Student: The target is a type II toxin-antitoxin system RelE family toxin from Eggerthellaceae.

Target sequence: MGFKLQLEKNFVKHYRKLTAVERGMVDDKLRILARDPWHPSLRTKRIQGTGEFEVSVNMDIRMAIVFEGDKLIIMLDIDHHDKLLRRRSSR

Starting nanobody: QVQLVESGGGLVQAGGSLRLSCAASGFTFPILIVYWYRQAPGKEREWVAAIFWDTGTTEYADSVKGRFTISRDNAKNTVYLQMNSLKPEDTAVYYCYVLSRGVYWGQGTQVTVSA

Computed backbone of the complex, before any changes:
Amino acid sequence: MGFKLQLEKNFVKHYRKLTAVERGMVDDKLRILARDPWHPSLRTKRIQGTGEFEVSVNMDIRMAIVFEGDKLIIMLDIDHHDKLLRRRSSR
Amino acid sequence: QVQLVESGGGLVQAGGSLRLSCAASGFTFPILIVYWYRQAPGKEREWVAAIFWDTGTTEYADSVKGRFTISRDNAKNTVYLQMNSLKPEDTAVYYCYVLSRGVYWGQGTQVTVSA
């Protein structure tokens, strides 16, 4: 009872630029996300004006996601908070 | 159909060695990174070692540096964790974790290090 995660190109590209410590934090959150996207530690919230959601990795790093049905989460992007929001904000 | 088959766990005395294997099959997209994680009873899962598939670059947690070695056999799509100088604190279930277009976890293999 959980979600399959599908990683998009921008997610992979930016994930690889993170430090080893940061990637470890991301991987832990991905494991939690796949089981329960609404787990309190994720602080999942809608990106205003979009169908996308922001998930917190730590105080700075965020992931952008979209749900596809009730079994799949598309991992759209990951970056530091300000950069991610600039790329994902509604126009 | 993606499959991850972990093996090589067991019971060993402190100071001993074990070699874990993670055989990966059924991937239609390139494997990007393979990790070993471990989880001791009553503790959070922690990363142990990583290997980047394209470059062969390796990374290790400080707690295992110099004792554990991650390696790969590209022809077999298999990743190994050579664990030397084992300590009771290394007792855990060890998981293979593969990042590709998706994320995949193995079922784990038990490693028990007796004092």

Tutor: All structures and binding outcomes here come from computation rather than measurement.

Student: Numbering sequentially along each chain, the first round is D54T in the binder's CDR2. How does it fare?

Tutor: It is far inferior by the score. D54 forms a salt bridge with the target's R16, and the variant cannot be placed reliably. Neutral threonine presumably cannot replace that charge pairing.

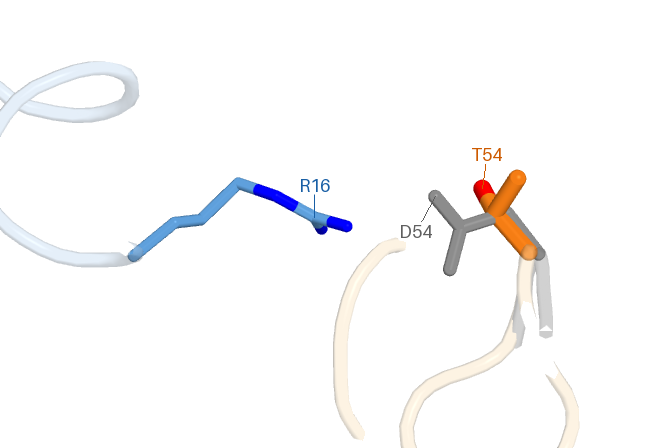
D54T overlaid on the earlier pose near the target's R16, with the old side chain gray, the new one orange and target residues blue. In every panel, a dashed line is a polar contact in that particular model; some don't hold up in repeat predictions, and the text doesn't count them.

Student: What about E59R, also in CDR2?

Tutor: By the score, it is greatly inferior. E59 pairs with the target's R23, so arginine probably turns attraction into repulsion. No dependable binding arrangement emerges.

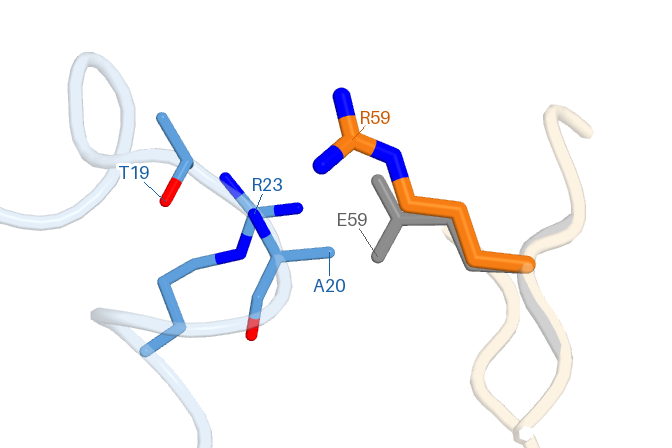
E59R overlaid on the earlier pose, with the target's T19, A20 and R23.

Student: And D54W?

Tutor: This too is far inferior, with an uncertain pose. Like threonine, tryptophan lacks the negative charge that complements the target's R16, and its large surface apparently does not compensate.

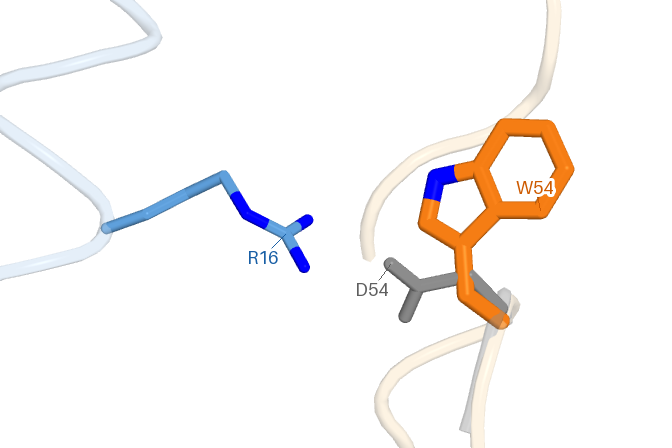
D54W overlaid on the earlier pose beside the target's R16.

Student: What does F52G do in CDR2?

Tutor: The score rates it far inferior. F52 lies against the target's R16 and R23, whose long side chains suit an aromatic neighbor. Glycine removes that surface, which may be why the complex becomes uncertain.

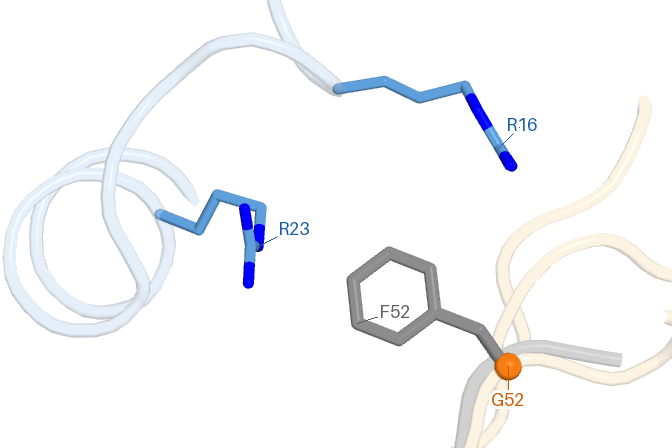
F52G overlaid on the earlier pose, with the target's R16 and R23.

Student: How about R101P in CDR3?

Tutor: It is inferior by the score. R101 touches the target's Q6, forms a salt bridge with E8 and hydrogen-bonds to L7, backbone to backbone. Proline has neither a charge nor a backbone NH, and either could explain why no reliable pose results.

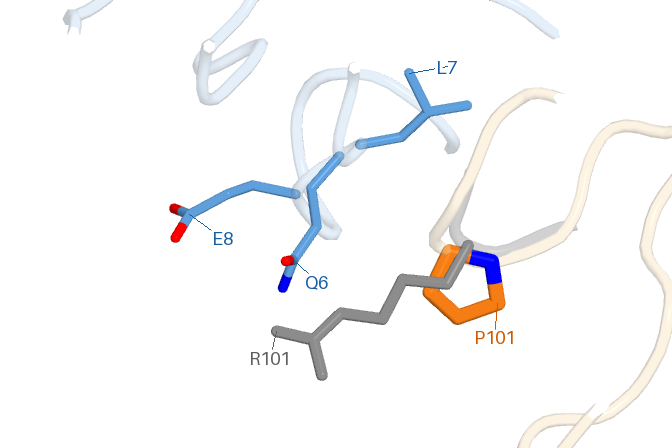
R101P with the target's Q6, L7 and E8.

Student: What happens with F52T?

Tutor: It comes out far inferior, again without a trustworthy placement. Threonine is probably too small to cover the target's R16 and R23 as the ring does.

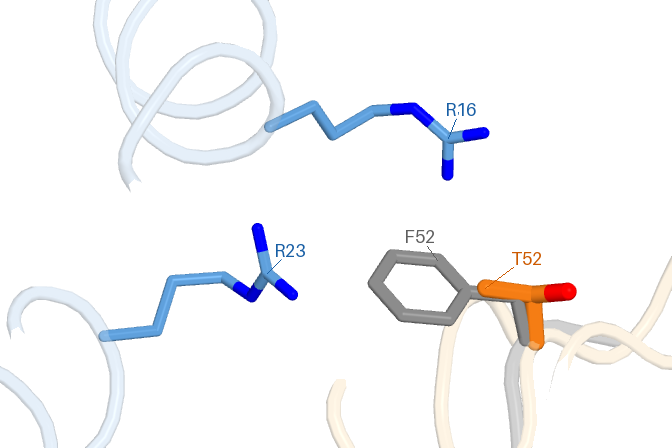
F52T overlaid on the earlier pose near the target's R16 and R23.

Student: Next is Y35F, in CDR1.

Tutor: That substitution is greatly inferior by the score. Y35 hydrogen-bonds to the target's Y15 and D27 and rests against D27. Phenylalanine yields no convincing pose, perhaps because it keeps a bulky ring beside the acid without a hydroxyl to satisfy it.

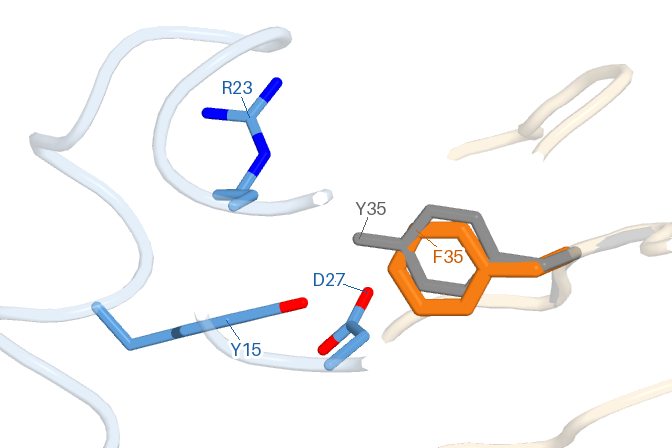
Y35F overlaid on the earlier pose, with the target's Y15, R23 and D27.

Student: And Y35G?

Tutor: It is superior by the score and becomes the incumbent. Glycine makes no lasting target contact, but the binder's L32 gains contact with the target's Y15 and R16, and its Y37 switches a hydrogen bond from D27 to R31. The ring seems to carry a cost that tyrosine's hydroxyl partly repays; removing it may let the neighbors settle.

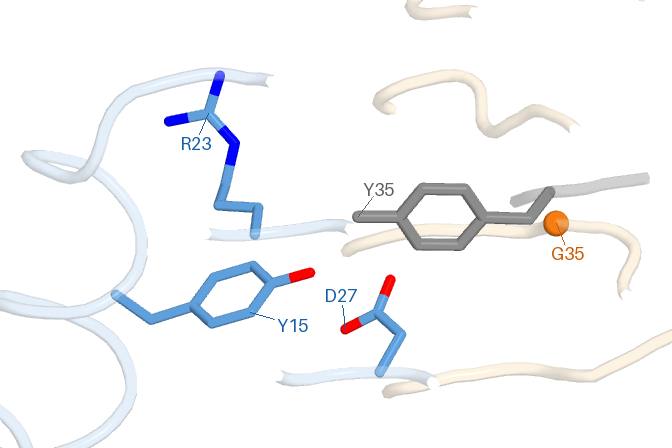
Y35G with the target's Y15, R23 and D27.

Student: What does V103L in CDR3 do on that background?

Tutor: The result is far inferior to the incumbent. V103 sits against the target's L5 and L7, with a backbone hydrogen bond to L5. Leucine leaves the placement unresolved; its extra length may not fit this arrangement.

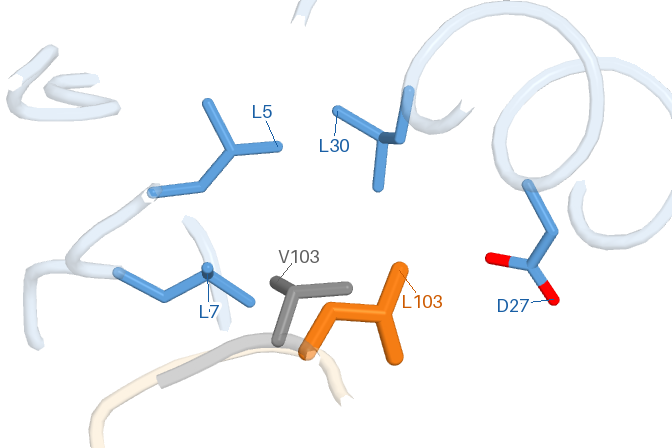
V103L with the target's L5, L7, D27 and L30.

Student: How does I33S in CDR1 fare?

Tutor: By the score it is far superior, so it joins G35 in the incumbent. Isoleucine only leans on the target's Y15, whereas serine hydrogen-bonds to Y15 and D27, plausibly taking over the former role of Y35 with less bulk.

Other binder residues change partners too. W47 gains the target's D28, F52 trades R16 for A20, and D54 moves its salt bridge from R16 to R23, while E59 loses its bridge to R23.

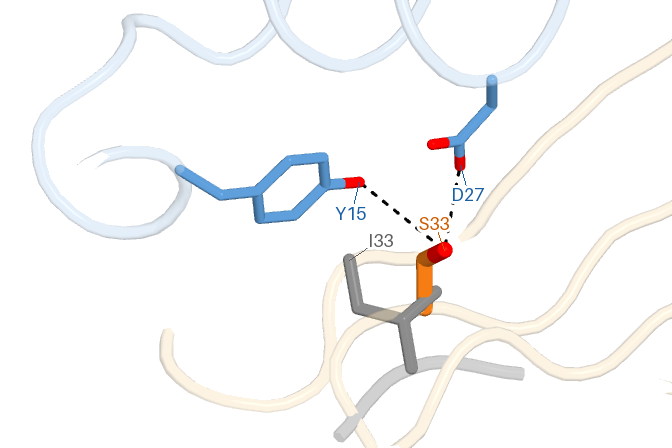
I33S with the target's Y15 and D27.

Student: Then what about S33Y?

Tutor: It proves far inferior. Tyrosine touches the target's Y15 and R23 but loses both of serine's hydrogen bonds. The binder shifts, and its L32 leaves the target's Y15 and R16. New contacts from the binder's Y37 and W47 apparently cannot compensate, suggesting that this hydroxyl needs a short side chain.

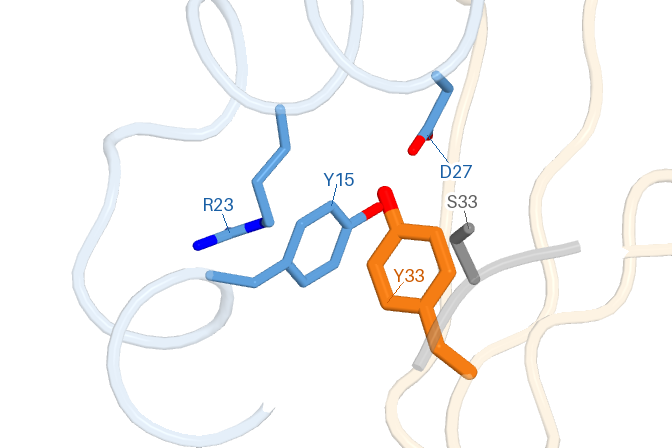
S33Y with the target's Y15, R23 and D27.

Student: And P30V, in CDR1?

Tutor: The score is essentially unchanged, and the incumbent stays. Proline and valine both merely graze the target's R16, so little seems to depend on this position.

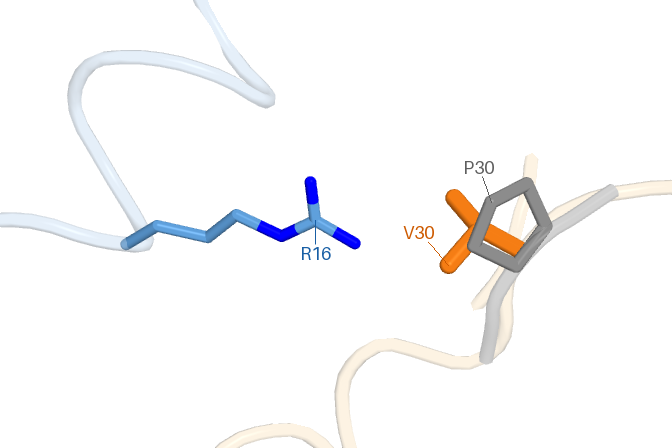
P30V beside the target's R16.

Student: What comes of S33G?

Tutor: Glycine is inferior by the score. The hydrogen bonds to the target's Y15 and D27 disappear, while the binder's L32 loses Y15 and its L99 loses L7. Serine's advantage therefore seems to involve its hydroxyl as well as its small size.

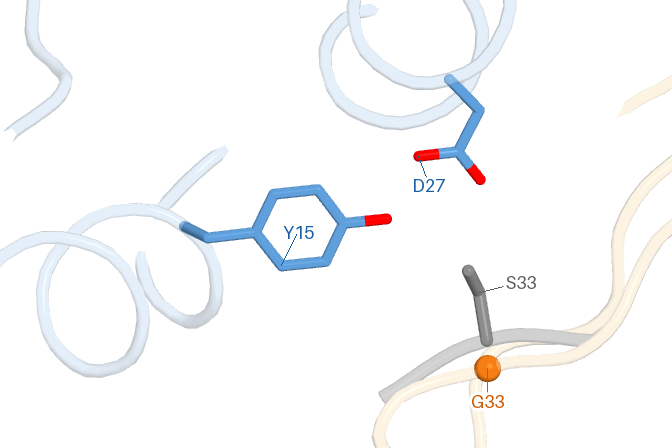
S33G with the target's Y15 and D27.

Student: How does D54W do on the current incumbent?

Tutor: It is inferior here. Tryptophan spreads across the target's Y15, R16 and R23, but gives up the salt bridge to R23. Charge pairing appears to matter more than added surface, whichever arginine is the partner.

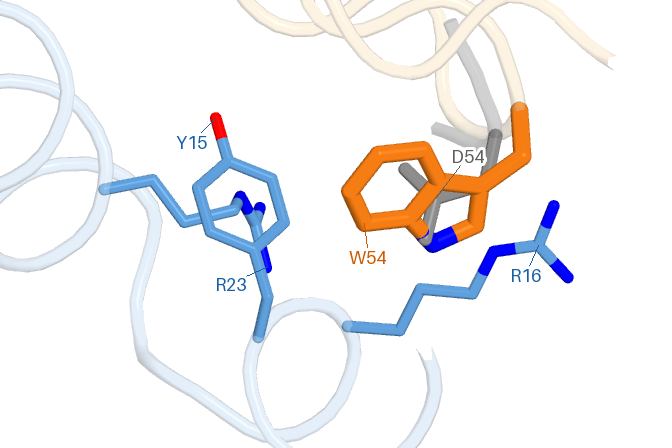
D54W with the target's Y15, R16 and R23.

Student: And E59Y?

Tutor: The score puts it about level, so E59 stays. Glutamate now simply rests against the target's A20 and V21, and tyrosine does likewise. With the salt bridge already gone, the charge seems dispensable.

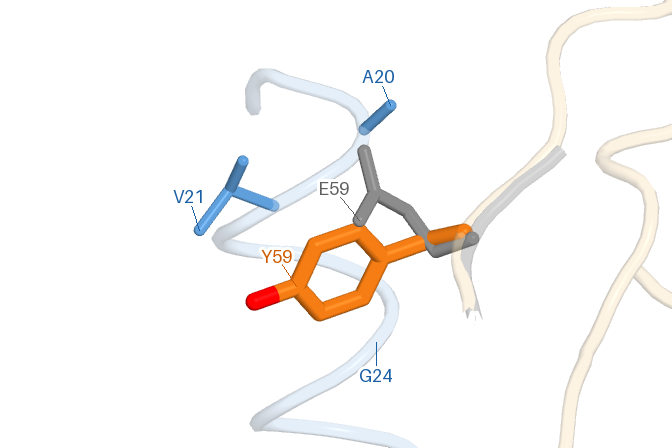
E59Y with the target's A20, V21 and G24.

Student: What about V103L with S33 present?

Tutor: This time it is superior by the score and is carried forward. Valine now contacts only the target's L30, while leucine reaches both L5 and L30. The rearrangement accompanying I33S probably leaves room for a longer hydrophobic side chain, showing how a substitution's effect depends on its background.

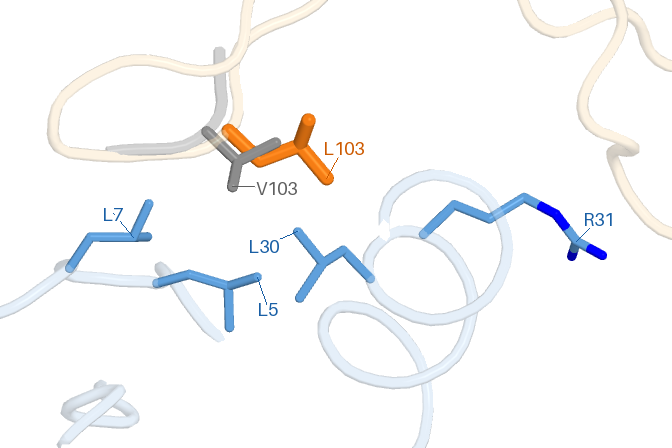
V103L with the target's L5, L7, L30 and R31.

Student: How does Y97N in CDR3 compare?

Tutor: It is far inferior to the incumbent. Y97 lies against the target's D27 and hydrogen-bonds to it; asparagine, though polar, seems too short to hold any contact. The binder's W105 gains the target's R31, but L32 loses R16, W47 loses G24, and S33 loses its bond to Y15.

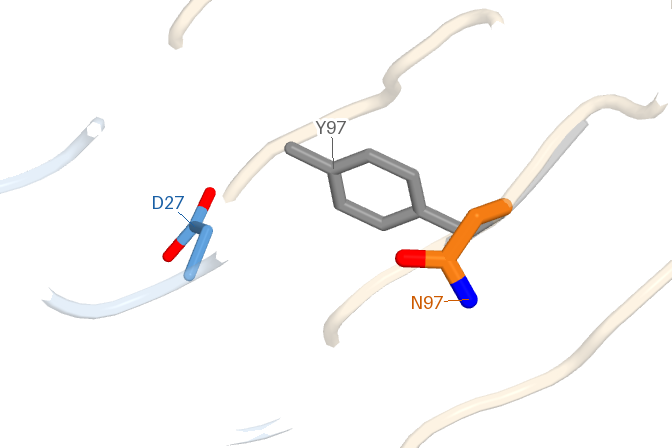
Y97N beside the target's D27.

Student: And F52W?

Tutor: The score marks it as greatly inferior. Tryptophan keeps phenylalanine's contacts with the target's A20 and R23 and adds G24 and D27. Those contacts alone do not explain the drop, though crowding near D27 is possible.

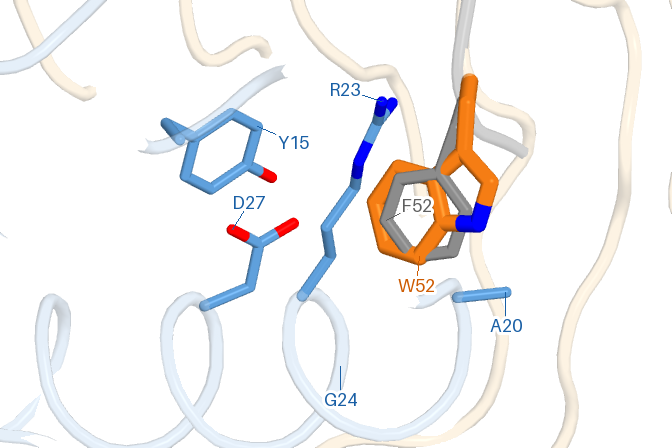
F52W with the target's Y15, A20, R23, G24 and D27.

Student: Which design is best overall?

Tutor: The one combining I33S, Y35G and V103L. It is far superior to the start by the score, and its interface is predicted with confidence.

Final sequence: QVQLVESGGGLVQAGGSLRLSCAASGFTFPILSVGWYRQAPGKEREWVAAIFWDTGTTEYADSVKGRFTISRDNAKNTVYLQMNSLKPEDTAVYYCYVLSRGLYWGQGTQVTVSA

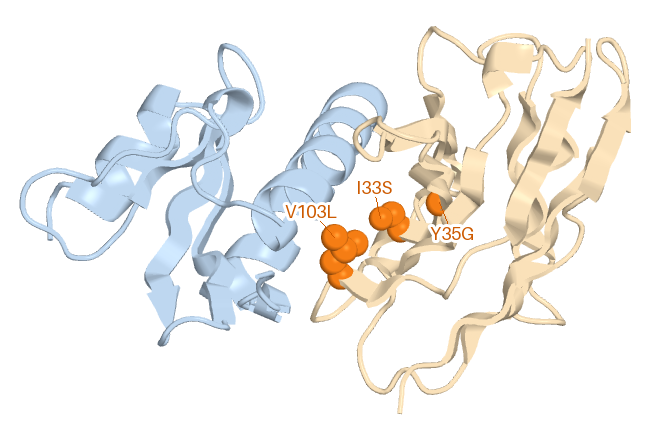
The final complex, with the target pale blue, the binder pale orange and side chains that differ from the start as orange spheres.

Student: So what does this target want from a binder?

Tutor: The predictions favor well-placed hydroxyls around the target's helical D27: a short serine at binder position 33, which also bonds to Y15, and a long tyrosine at 97, with glycine at 35 leaving space. They also favor phenylalanine at 52 against the target's A20 and R23, and aspartate at 54 to pair with R23.

Hydrophobic contacts surround these. The binder's L32 meets the target's V12, Y15 and R16, while L99 and L103 together cover L5, L7, Y15 and L30; leucine at 103 is favored only once S33 is present. The binder's R101 pairs its backbone with the target's strand at L7, and framework residues Y37, R45 and W47 line the helix from G24 to R31. Binder positions 30 and, in the final arrangement, 59 appear more tolerant.

The predictions argue against bulk at 33, a ring without a hydroxyl at 35, shrinking or enlarging 52, losing the acid at 54, shortening 97 and proline at 101. Arginine at 59 is also disfavored while that position pairs with the target's R23.